# Questions for a Binder Facing an Exposed Phenylalanine

Begin with a ring. On one loop of our target sits a phenylalanine, greasy and flat, with acidic and basic residues not far away. What should a binder place against it, and what around it?

The target is a YbaK/aminoacyl-tRNA synthetase-associated domain-containing protein from Lactobacillaceae. The binder is a 65-residue miniprotein. Structures and outcomes alike are calculated here, and only experiments could confirm them.

Target sequence: MLEFVSVASHPEYVAPKMLSFLKSHELTDKIQVAQIDPQYADGEKLSETYGVDINQELNCLAFAGKRDGQIRYAAVVVLYGKRVNSGAVLKHAMDATKPSFANLDDVIAMTCMEFGSITPVGLPDDWQVLIDSSVKELDEVIIGGGRVDAKFKTTPQILAQLPHAKFVDQLTK

Starting binder: MKLSELLPIPGKFKLTKYGVLIVYEYNDDDPDARARFYRKKRNGEYYPLATQFYDRDDDDDEFDN

This is the structural model for those sequences.
């Protein structure tokens, strides 16, 4: 079983840049964090090892597209196990052409997050956060903590308050 | 797990410059696909980091364009 505590009470569980983001957005009391063994970070292993309800687990996928010659980035947040609908729905939601998965090395450089724990919390201010509407039906959700040894627990409502965040219907297939 | 245990026959994979192994799992006739992400331990074995689910036919590239 994971022990979730407020980030405010255990700021050492998050990276310095993530902590700065959480403080500046007054989220340290609204987001809980748990330490995990990184080899169980994948959603299926997390559920099997720590008893986390897999139906509360989200995936966060980084997409890139172009608008008017500029590259636009979005974090697409969906239920674990669901396929992203990257066709017309995502094109419209991002207001971008031909959205595709962002280059992982570029994502790591831009976010300063660790591989396997990319998360909608703490992204660059000009990224969109696009959350599939099915997520808002959950009371609480589990997402990456930006480090492979950490998971966050929060609510869909808190996620929707992130910069440039919104719910999008039919973002998964 | 050893690298040979992770790769399908014949598999598509990519190793990023940060040492993340991405193994793409799909059938040619089925657009439903998964990307499994692994990190190499100091002892040479790999452990899973994440699984992402995607559709190959949406013209959305692999996770590392």
């Amino acid at each position: 079983m994971l022990e979730f505590v407020s980030v405010a009470s255990h700021p050492e569980y998050v990276a310095p840049k993530m902590l700065s983001f959480l403080k500046s957005h007054e989220l340290t009391d609204k987001i809980q964090v748990a330490q995990i063994d990184p080899q169980y970070a994948d959603g299926e292993k997390l559920s099997e090892t720590y008893g986390v309800d897999i139906n509360q687990e989200l995936n966060c996928l980084a997409f890139a597209g172009k608008r008017d010659g500029q590259i636009r980035y979005a974090a697409v947040v969906v239920l674990y196990g669901k396929r992203v609908n990257s066709g017309a729905v995502l094109k419209h939601a991002m207001d971008a052409t031909k959205p595709s998965f962002a280059n992982l090395d570029d994502v790591i450089a831009m976010t300063c997050m660790e591989f396997g724990s990319i998360t909608p919390v703490g992204l660059p201010d000009d990224w969109q956060v696009l959350i599939d509407s099915s997520v808002k039906e959950l009371d609480e959700v589990i997402i990456g903590g930006g480090r492979v040894d950490a998971k966050f627990k929060t609510t869909p409502q808190i996620l929707a308050q992130l910069p440039h965040a919104k719910f999008v219907d039919q973002l998964t297939k | 797990m050893k690298l040979s245990e992770l790769l399908p026959i014949p598999g598509k994979f990519k190793l990023t410059k940060y040492g993340v192994l991405i193994v793409y799992e799909y059938n040619d006739d089925d657009p439903d696909a998964r990307a499994r992400f692994y990190r190499k331990k100091r002892n040479g074995e790999y452990y899973p980091l994440a699984t992402q689910f995607y559709d190959r036919d949406d013209d959305d590239d692999e996770f590392d364009n």

That ring is the target's Phe115. In the starting model, the binder's Tyr18, Val20 and Leu49 lie against it. The binder's Phe63 and Tyr54 cover the target's Phe101, while Asp32 and Asp55 pair with the target's Arg83 and Lys173. Each step below changes the working design, which is replaced only when a variant is predicted to be better.

## 1. Thr51 and Asn65

Q: We put isoleucine in place of Thr51 and glutamate in place of Asn65. Strand residue Thr51 hydrogen-bonds to the target's Asp42 through both backbone and side chain, and its backbone also reaches Asn59. Asn65, in the end loop, bonds to the target's Ser100 and the backbone of Phe101. Is this pair expected to be affinity-enhancing or affinity-reducing?

A: Expected to be reducing, so the working design stays. The model finds no reliable placement for the variant, so new contacts can't be read. One likely factor is that isoleucine's side chain cannot hydrogen-bond to Asp42.

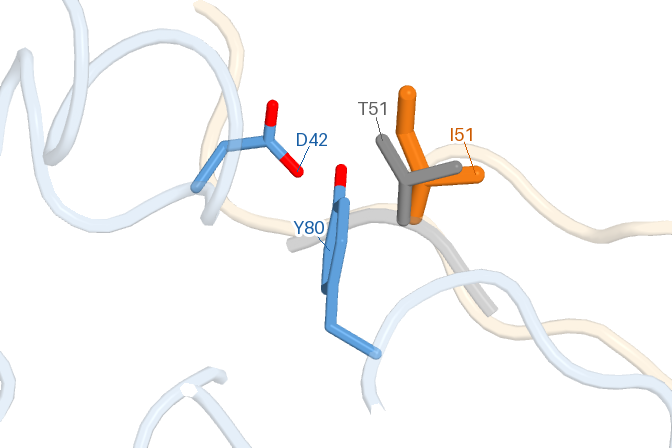
Isoleucine in place of Thr51, with the old side chain gray, the new one orange and the target's Asp42 and Tyr80 blue. Dashes in these pictures mark polar contacts in a single prediction; a bond that most other predictions lack is treated as absent in the text.

## 2. Val20, Leu49, Phe53 and Glu62

Q: Now tyrosine in place of Val20, glutamate in place of Leu49, tyrosine in place of Phe53 and aspartate in place of Glu62. Val20 and Leu49, both on strands, cover the target's Phe115. Phe53 lies on Tyr80, Gly81 and Arg83 of the target, and helix residue Glu62 only grazes its Phe101. Statement: these changes would impair recognition of the target. True?

A: True, recognition is predicted to be impaired, and the changes are dropped. Again the docked position is too uncertain to interpret. Glutamate probably hurts by bringing charge to a greasy patch, but four changes arrive together.

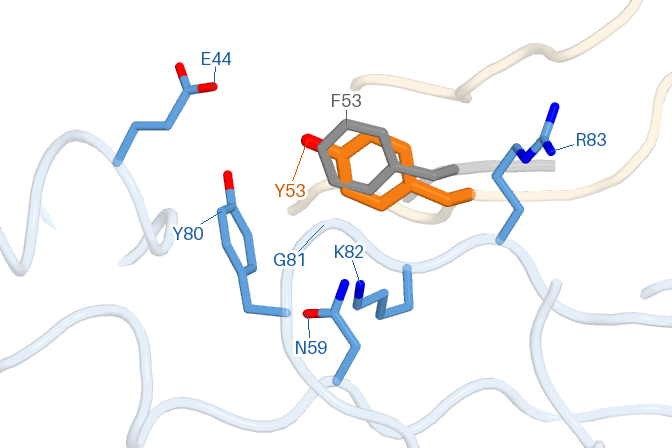
Tyrosine in place of Phe53, with the target's Glu44, Asn59, Tyr80, Gly81, Lys82 and Arg83.

## 3. Ala50 and Asp64

Q: Next, glycine in place of Ala50 and glutamate in place of Asp64. Strand residue Ala50 lightly brushes the target's Asp42 and Gly116. Helix residue Asp64 hydrogen-bonds to the target's Asn103, though it also sits near the like-charged Asp105. Does this pair strengthen the binding of the binder to the target?

A: No, binding is predicted to get weaker, and the working design is unchanged. The variant has no dependable pose. Both swaps look mild, and the old contacts do not explain the loss.

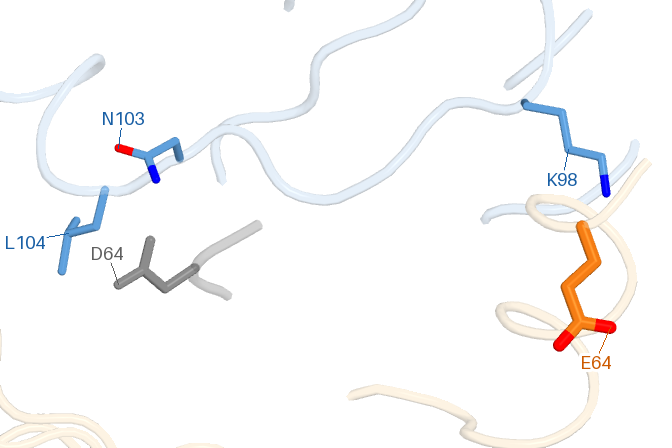
Glutamate in place of Asp64, the variant laid onto the earlier design's pose, with the target's Lys98, Asn103 and Leu104.

## 4. Phe37, Tyr54, Glu62 and Phe63

Q: Take leucine in place of Phe37, arginine in place of Tyr54, methionine in place of Glu62 and valine in place of Phe63. On the strands, Phe37 touches the target's Leu104 and Tyr54 its Phe101. On the helix, Glu62 grazes Phe101, while Phe63 covers Leu61 and Phe101. If these went into the binder, would the complex be more or less stable?

A: About equally stable, by prediction, so nothing is carried forward. Arg54 still covers the target's Phe101 and adds a backbone hydrogen bond to Arg83, but the other three new residues hold no lasting contact. Salt bridges from Asp32 to Arg83 and Asp58 to Lys173 vanish, while the backbones of Pro31 and Ala33 now bond to Arg83. Gains and losses may roughly cancel.

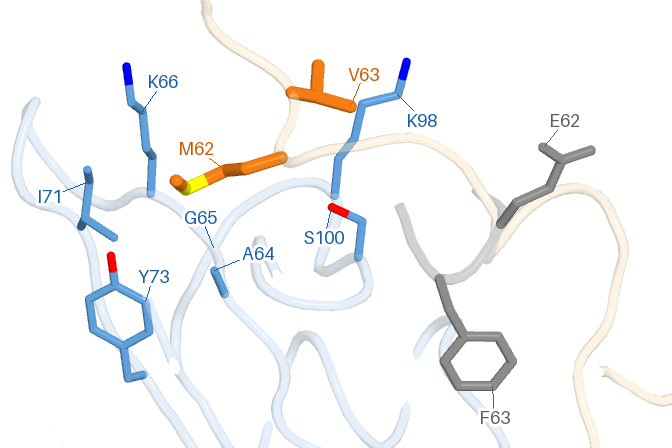
Valine in place of Phe63 and methionine in place of Glu62, the old binder laid onto the new pose, with the target's Ala64, Gly65, Lys66, Ile71, Tyr73, Lys98 and Ser100.

## 5. Val20 and Asn65

Q: Try threonine in place of Val20 and glycine in place of Asn65. Val20 covers the target's Phe115, and Asn65 bonds to Ser100 and the Phe101 backbone. Where does this variant land relative to the working design?

A: On par, by prediction, and it is not adopted. Thr20 still covers Phe115, plausibly because it is close to valine in size. Gly65 touches nothing steadily, and Phe63 leaves the target's Phe101. In exchange, Arg36 pairs with the target's Asp42 and Leu49 meets Val148.

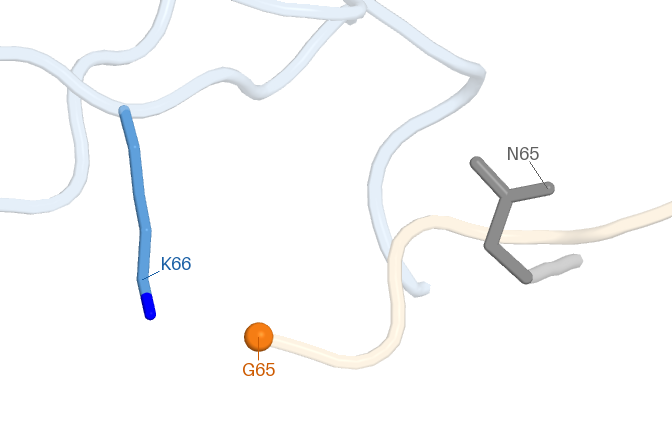
Glycine in place of Asn65, the old binder laid onto the new pose, with the target's Lys66.

## 6. Ile22 and Leu49

Q: Here come methionine in place of Ile22 and aspartate in place of Leu49. Strand residue Ile22 skims the target's Leu104. Leu49 covers Phe115 and shares a backbone-to-backbone hydrogen bond with Asp42. Is this pair expected to be affinity-enhancing or affinity-reducing?

A: Expected to be reducing, so both changes are set aside. No trustworthy contacts emerge. As with glutamate in step 2, a charge at position 49 likely suits Phe115 poorly, though methionine could share the blame.

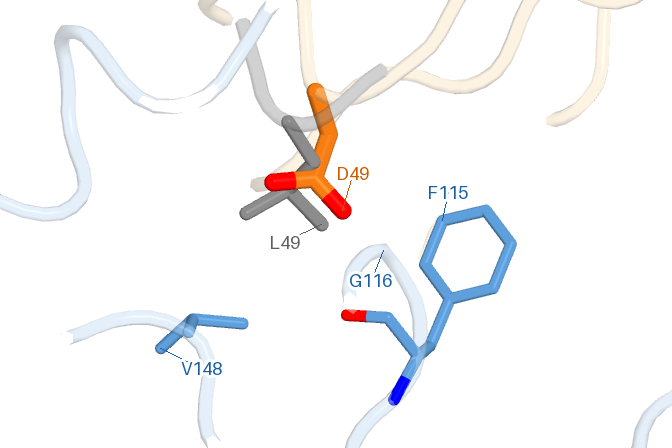
Aspartate in place of Leu49, with the target's Phe115, Gly116 and Val148.

## 7. Leu7, Tyr18, Phe37 and Phe63

Q: This step places lysine in place of Leu7, aspartate in place of Tyr18, valine in place of Phe37 and aspartate in place of Phe63. Leu7 has no steady target contact. Loop residue Tyr18 lies on the target's Asp105 and Phe115, Phe37 on Leu104, and Phe63 on Leu61 and Phe101. Statement: these changes would impair recognition of the target. True?

A: True, the prediction is poorer recognition, and the working design remains. The variant's position is unresolved. Asp18 probably repels the target's Asp105, since both are negative, but its share of the loss is unknown.

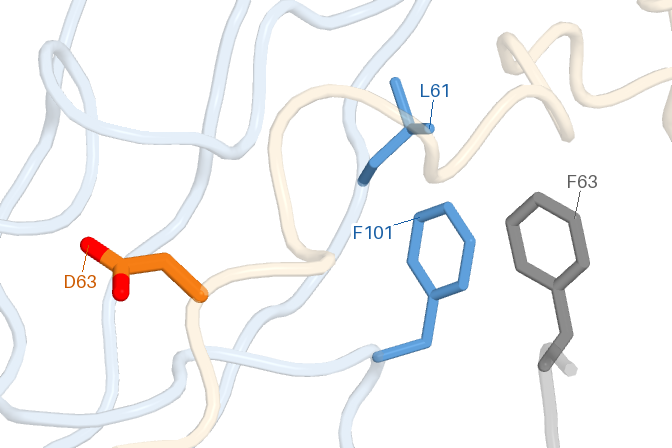
Aspartate in place of Phe63, the variant laid onto the earlier design's pose, with the target's Leu61 and Phe101.

## 8. Ile22 and Asp58

Q: Consider tryptophan in place of Ile22 and serine in place of Asp58. Ile22 skims the target's Leu104. Helix residue Asp58 hydrogen-bonds to Ser86 and forms a salt bridge with Lys173. Does this pair strengthen the binding of the binder to the target?

A: No, binding is predicted to weaken, and neither change is kept. The new interface is unclear. Serine lacks the charge to pair with Lys173, yet step 4 loses that same pair at no predicted cost, so this may be only part of the story.

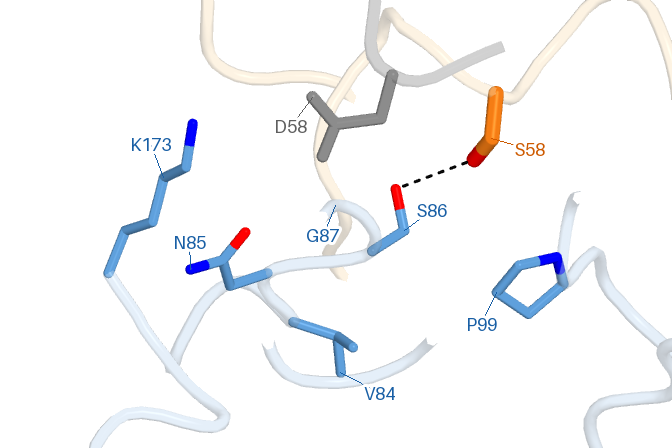
Serine in place of Asp58, with the target's Val84, Asn85, Ser86, Gly87, Pro99 and Lys173.

## 9. Pro48 and Gln52

Q: On the fourth strand, we set valine in place of Pro48 and tyrosine in place of Gln52. Pro48 grazes the target's Pro38, Gln39, Asp42 and Lys45. Gln52 hydrogen-bonds to Asn59 and lies on Asn59 and Leu61. If these went into the binder, would the complex be more or less stable?

A: Much more stable, by prediction, and both changes enter the working design. Val48 now rests on Asp42. Tyr52 keeps Asn59 and Leu61 but loses the hydrogen bond. Leu49 shifts from Phe115 to Val148, Ala50 meets Gly116, and Asp58 loses its bonds to Ser86 and Lys173. Tyrosine's larger aromatic surface may suit Leu61, though the two changes are not separated.

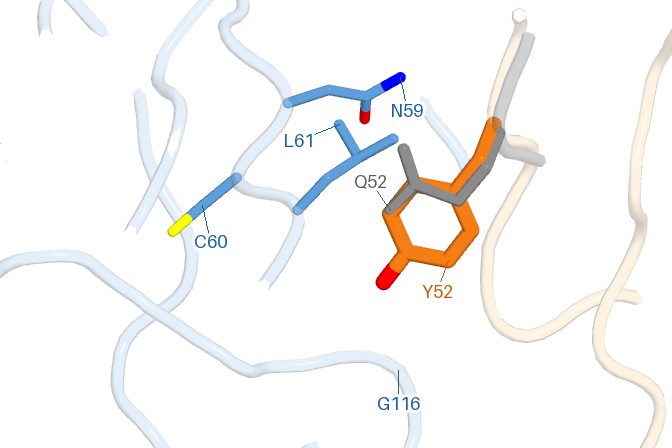
Tyrosine in place of Gln52, with the target's Asn59, Cys60, Leu61 and Gly116.

## 10. Val48 and Ala50

Q: Stay on that strand, with isoleucine in place of Val48 and glutamate in place of Ala50. Val48 rests on the target's Asp42, Ala50 on its Gly116. Where does this variant land relative to the working design?

A: Below it, by prediction, so valine and alanine stay. Both new residues keep their partners, but Tyr52 loses Asn59. Perhaps glutamate is too long and charged for alanine's small space.

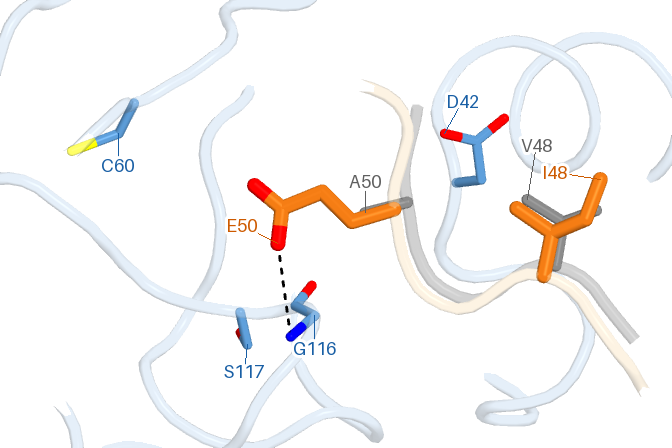
Isoleucine in place of Val48 and glutamate in place of Ala50, with the target's Asp42, Cys60, Gly116 and Ser117.

## 11. Asn27, Phe37, Tyr54 and Asp64

Q: We make four changes: aspartate in place of Asn27, leucine in place of Phe37, phenylalanine in place of Tyr54 and asparagine in place of Asp64. Loop residue Asn27 has no steady contact. Phe37 touches the target's Leu104 and Phe115, Tyr54 its Phe101, and Asp64 barely reaches Asn103. Is this set expected to be affinity-enhancing or affinity-reducing?

A: Expected to be enhancing, and all four are carried forward. Leu37 keeps both partners. Phe54 covers Leu61 as well as Phe101, and its backbone bonds to Arg83. Asp27 and Asn64 make no steady contact. Elsewhere, Lys14 pairs with Asp105 and Asp32 with Lys173, while Phe53 leaves Tyr80. Shedding tyrosine's polar hydroxyl may suit this greasy patch, though no change is tested alone.

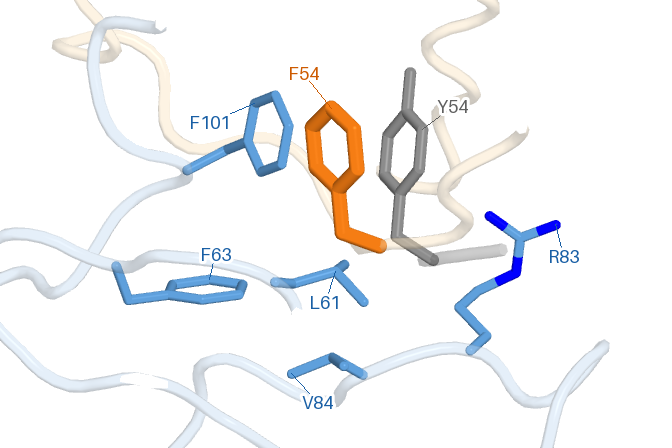
Phenylalanine in place of Tyr54, with the target's Leu61, Phe63, Arg83, Val84 and Phe101.

## 12. Asn43 and Asn65

Q: Two loop residues change, with aspartate in place of Asn43 and glutamine in place of Asn65. Neither old residue holds a steady target contact in the current model. Statement: this pair would impair recognition of the target. True?

A: True, recognition is predicted to suffer, and the asparagines remain. Asp43 touches nothing, Gln65 just reaches the target's Asn103, and Asp55 loses Ser86. These small shifts don't account for the result.

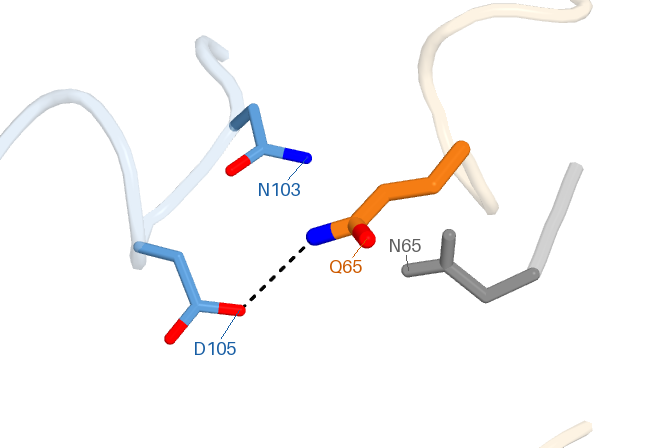
Glutamine in place of Asn65, the old binder laid onto the new pose, with the target's Asn103 and Asp105.

## 13. Asp59 and Glu62

Q: On the helix, we introduce leucine in place of Asp59 and valine in place of Glu62. Asp59 forms a salt bridge with the target's Lys98. Glu62 lies on Ala102 and Asn103 and hydrogen-bonds to the backbone of Asn103 and Leu104. Does this pair strengthen the binding of the binder to the target?

A: Yes, predicted binding is stronger, and both changes join the working design. Val62 now covers Phe101, while Leu59 has no steady contact. Lys17 replaces Lys14 as the partner of Asp105, and Tyr18 hydrogen-bonds to Asp105 and touches Leu104. Nonpolar valine plausibly suits Phe101 better than glutamate, but the pair is tested only together.

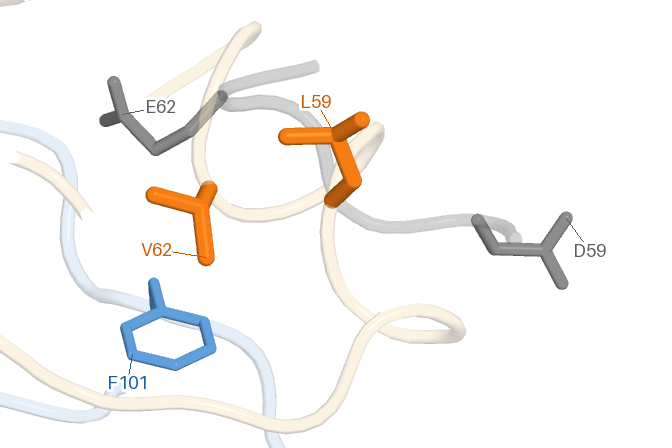
Valine in place of Glu62 and leucine in place of Asp59, the old binder laid onto the new pose, with the target's Phe101.

## 14. Ile22 and Asn65

Q: What about lysine in place of Ile22 and aspartate in place of Asn65? Ile22 now covers the target's Phe115. Asn65 lies on Phe101 and shares a backbone-to-backbone hydrogen bond with Leu104. Would the complex be more or less stable?

A: Much less stable, by prediction, so the working design holds. Lys22 finds no steady contact, and Asp65 has only a backbone bond to Asn103. Tyr18 leaves Asp105, and Asp61 loses its bond to the Phe101 backbone. Lysine's charge is probably a poor substitute for isoleucine beside Phe115.

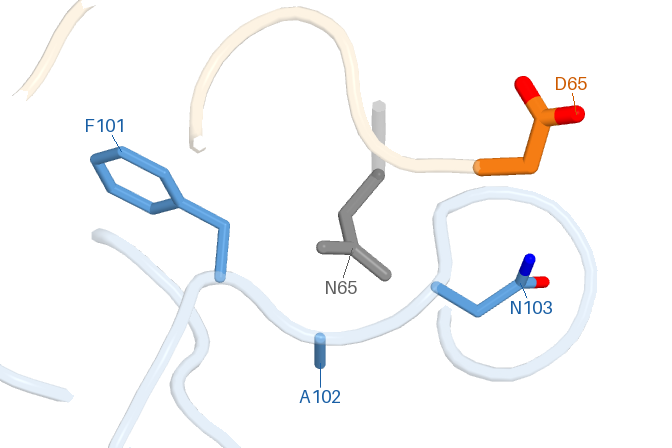
Aspartate in place of Asn65, with the target's Phe101, Ala102 and Asn103.

## 15. Val48, Tyr52, Phe53 and Asn65

Q: Now histidine in place of Val48, leucine in place of Tyr52, tryptophan in place of Phe53 and leucine in place of Asn65. Val48 rests on the target's Asp42, and Tyr52 on Asn59 and Leu61. Phe53 covers Tyr80, Gly81 and Arg83 and pairs backbone-to-backbone with Val84. Asn65 holds Phe101 and Leu104. Where does this variant land relative to the working design?

A: Far below it, by prediction, and all four are rejected. The three strand replacements keep their partners, but Leu65 loses its own. Lys17's salt bridge and Tyr18's hydrogen bond to Asp105 also disappear. The contacts do not show which change is responsible.

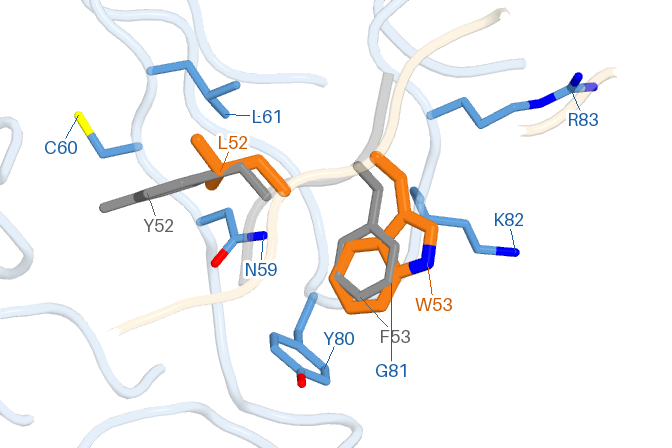
Tryptophan in place of Phe53 and leucine in place of Tyr52, with the target's Asn59, Cys60, Leu61, Tyr80, Gly81, Lys82 and Arg83.

## 16. Lys17, Pro31, Leu37 and Asp61

Q: We try histidine in place of Lys17, glutamine in place of Pro31, glutamate in place of Leu37 and leucine in place of Asp61. Lys17 pairs with the target's Asp105. Pro31 lies on Arg83 and bonds to it through its backbone. Leu37 covers Phe115, and Asp61 touches Ser100 and Phe101 and hydrogen-bonds to the Phe101 backbone. Is this set expected to be affinity-enhancing or affinity-reducing?

A: Expected to be strongly reducing, so none is adopted. His17 keeps only a backbone bond to Asp105, and Gln31 hardly meets Arg83. Glu37 stays on Phe115 and bonds to the Gly116 backbone, while Leu61 just grazes Pro99 and Ser100. Part of the cost may be that leucine's side chain cannot replace Asp61's hydrogen bond.

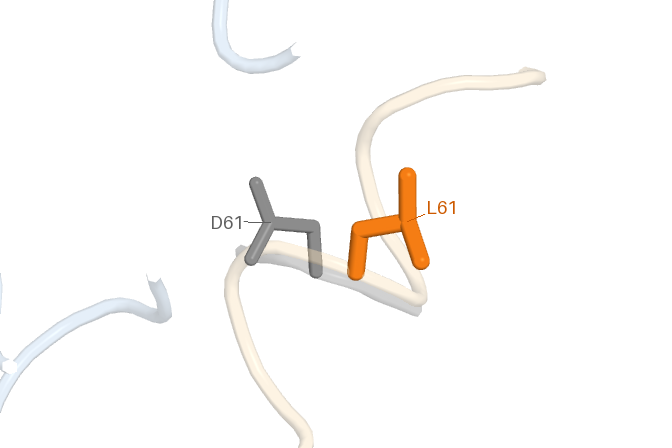
Leucine in place of Asp61, the old binder laid onto the new pose, with no target residue close enough to be drawn.

## 17. Arg36 and Leu37

Q: On the third strand, valine goes in place of Arg36 and histidine in place of Leu37. Arg36 grazes the target's Asp42, and Leu37 covers Phe115. Statement: this pair would impair recognition of the target. True?

A: True, with a large predicted loss, and the working design stands. His37 remains on Phe115 and Val36 touches nothing. Tyr18 leaves Asp105 and Ile108, and Val20 leaves Phe115. Histidine is more polar than leucine, which may disturb this greasy cluster.

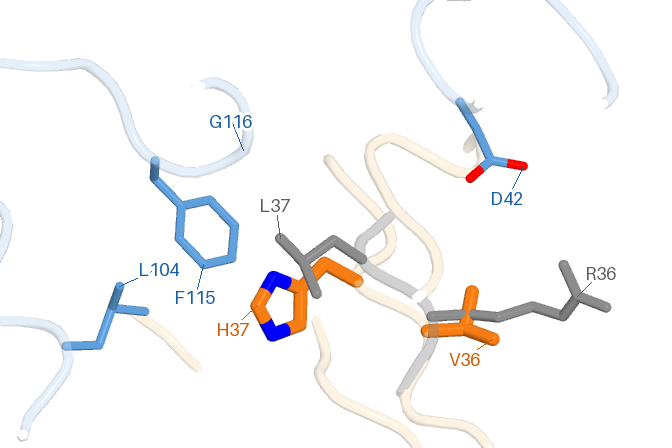
Histidine in place of Leu37 and valine in place of Arg36, with the target's Asp42, Leu104, Phe115 and Gly116.

## 18. Lys41 and Phe54

Q: Consider glycine in place of Lys41 and aspartate in place of Phe54. Lys41 grazes the target's Gln39. In this model, Phe54 lightly touches Arg83, Val84 and Phe101. Does this pair strengthen the binding of the binder to the target?

A: No, binding is predicted to be much weaker, and neither change is kept. Asp54 grazes the same three residues, and Gly41 touches nothing. Pro31 loses Arg83, and Phe53 loses its backbone bond to Val84. Aspartate is small and charged, likely a poor stand-in for a greasy ring.

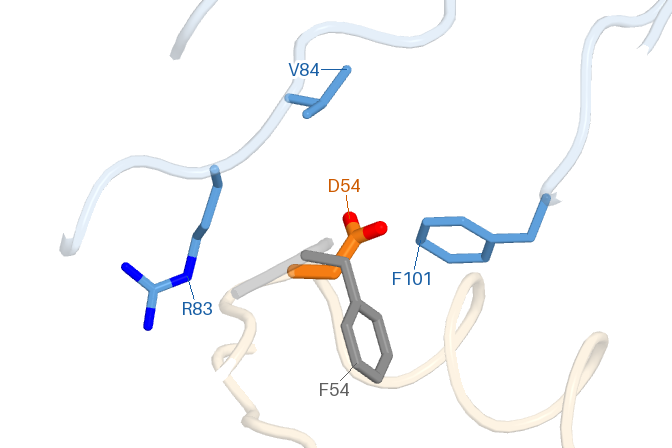
Aspartate in place of Phe54, with the target's Arg83, Val84 and Phe101.

## The design that remains

The best design is the one reached in step 13. It carries Val48, Tyr52, Asp27, Leu37, Phe54, Asn64, Leu59 and Val62, and is predicted to bind far better than the start.

Final binder: MKLSELLPIPGKFKLTKYGVLIVYEYDDDDPDARARLYRKKRNGEYYVLATYFFDRDDLDDVFNN

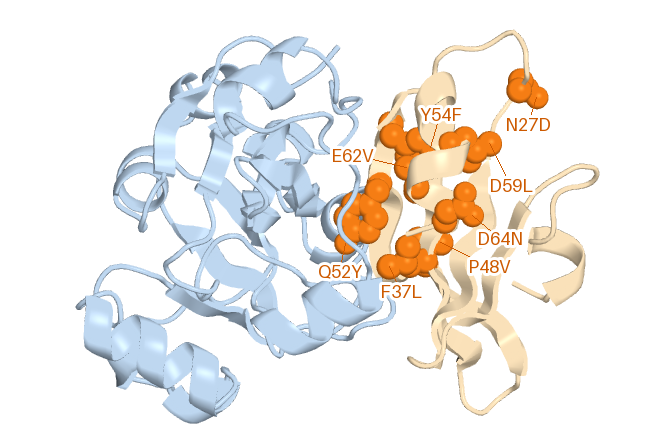
The whole final complex, with the target pale blue, the binder pale orange and the side chains that differ from the start as orange spheres.

## What does this target want from a binder?

Around the target's Phe115, the predictions favor nonpolar side chains: Val20, Ile22, Leu37 and Leu49. Threonine at 20 is tolerated in one pairing. Acids at 49, lysine at 22, and glutamate or histidine at 37 all appear in losing sets.

Near the target's Leu61 and Phe101, the best model uses Tyr52 and Val62, with Phe54 close by. Arginine at 54 breaks even in one set, while aspartate there accompanies a large loss. Phe53 covers Tyr80 and Arg83, and neither tyrosine nor tryptophan appears there in a winning set.

Polar partners matter too. Lys17 and Tyr18 meet the target's Asp105, so an acid at 18 is best avoided. Asp32 and Asp55 answer Arg83 and Lys173, though neither is ever changed. Thr51 bonds to Asp42, and Asp61 to the Phe101 backbone. Keep position 50 small: alanine outlasts both glycine and glutamate.

One caution: every step combines changes, so these are preferences at each position, not isolated effects.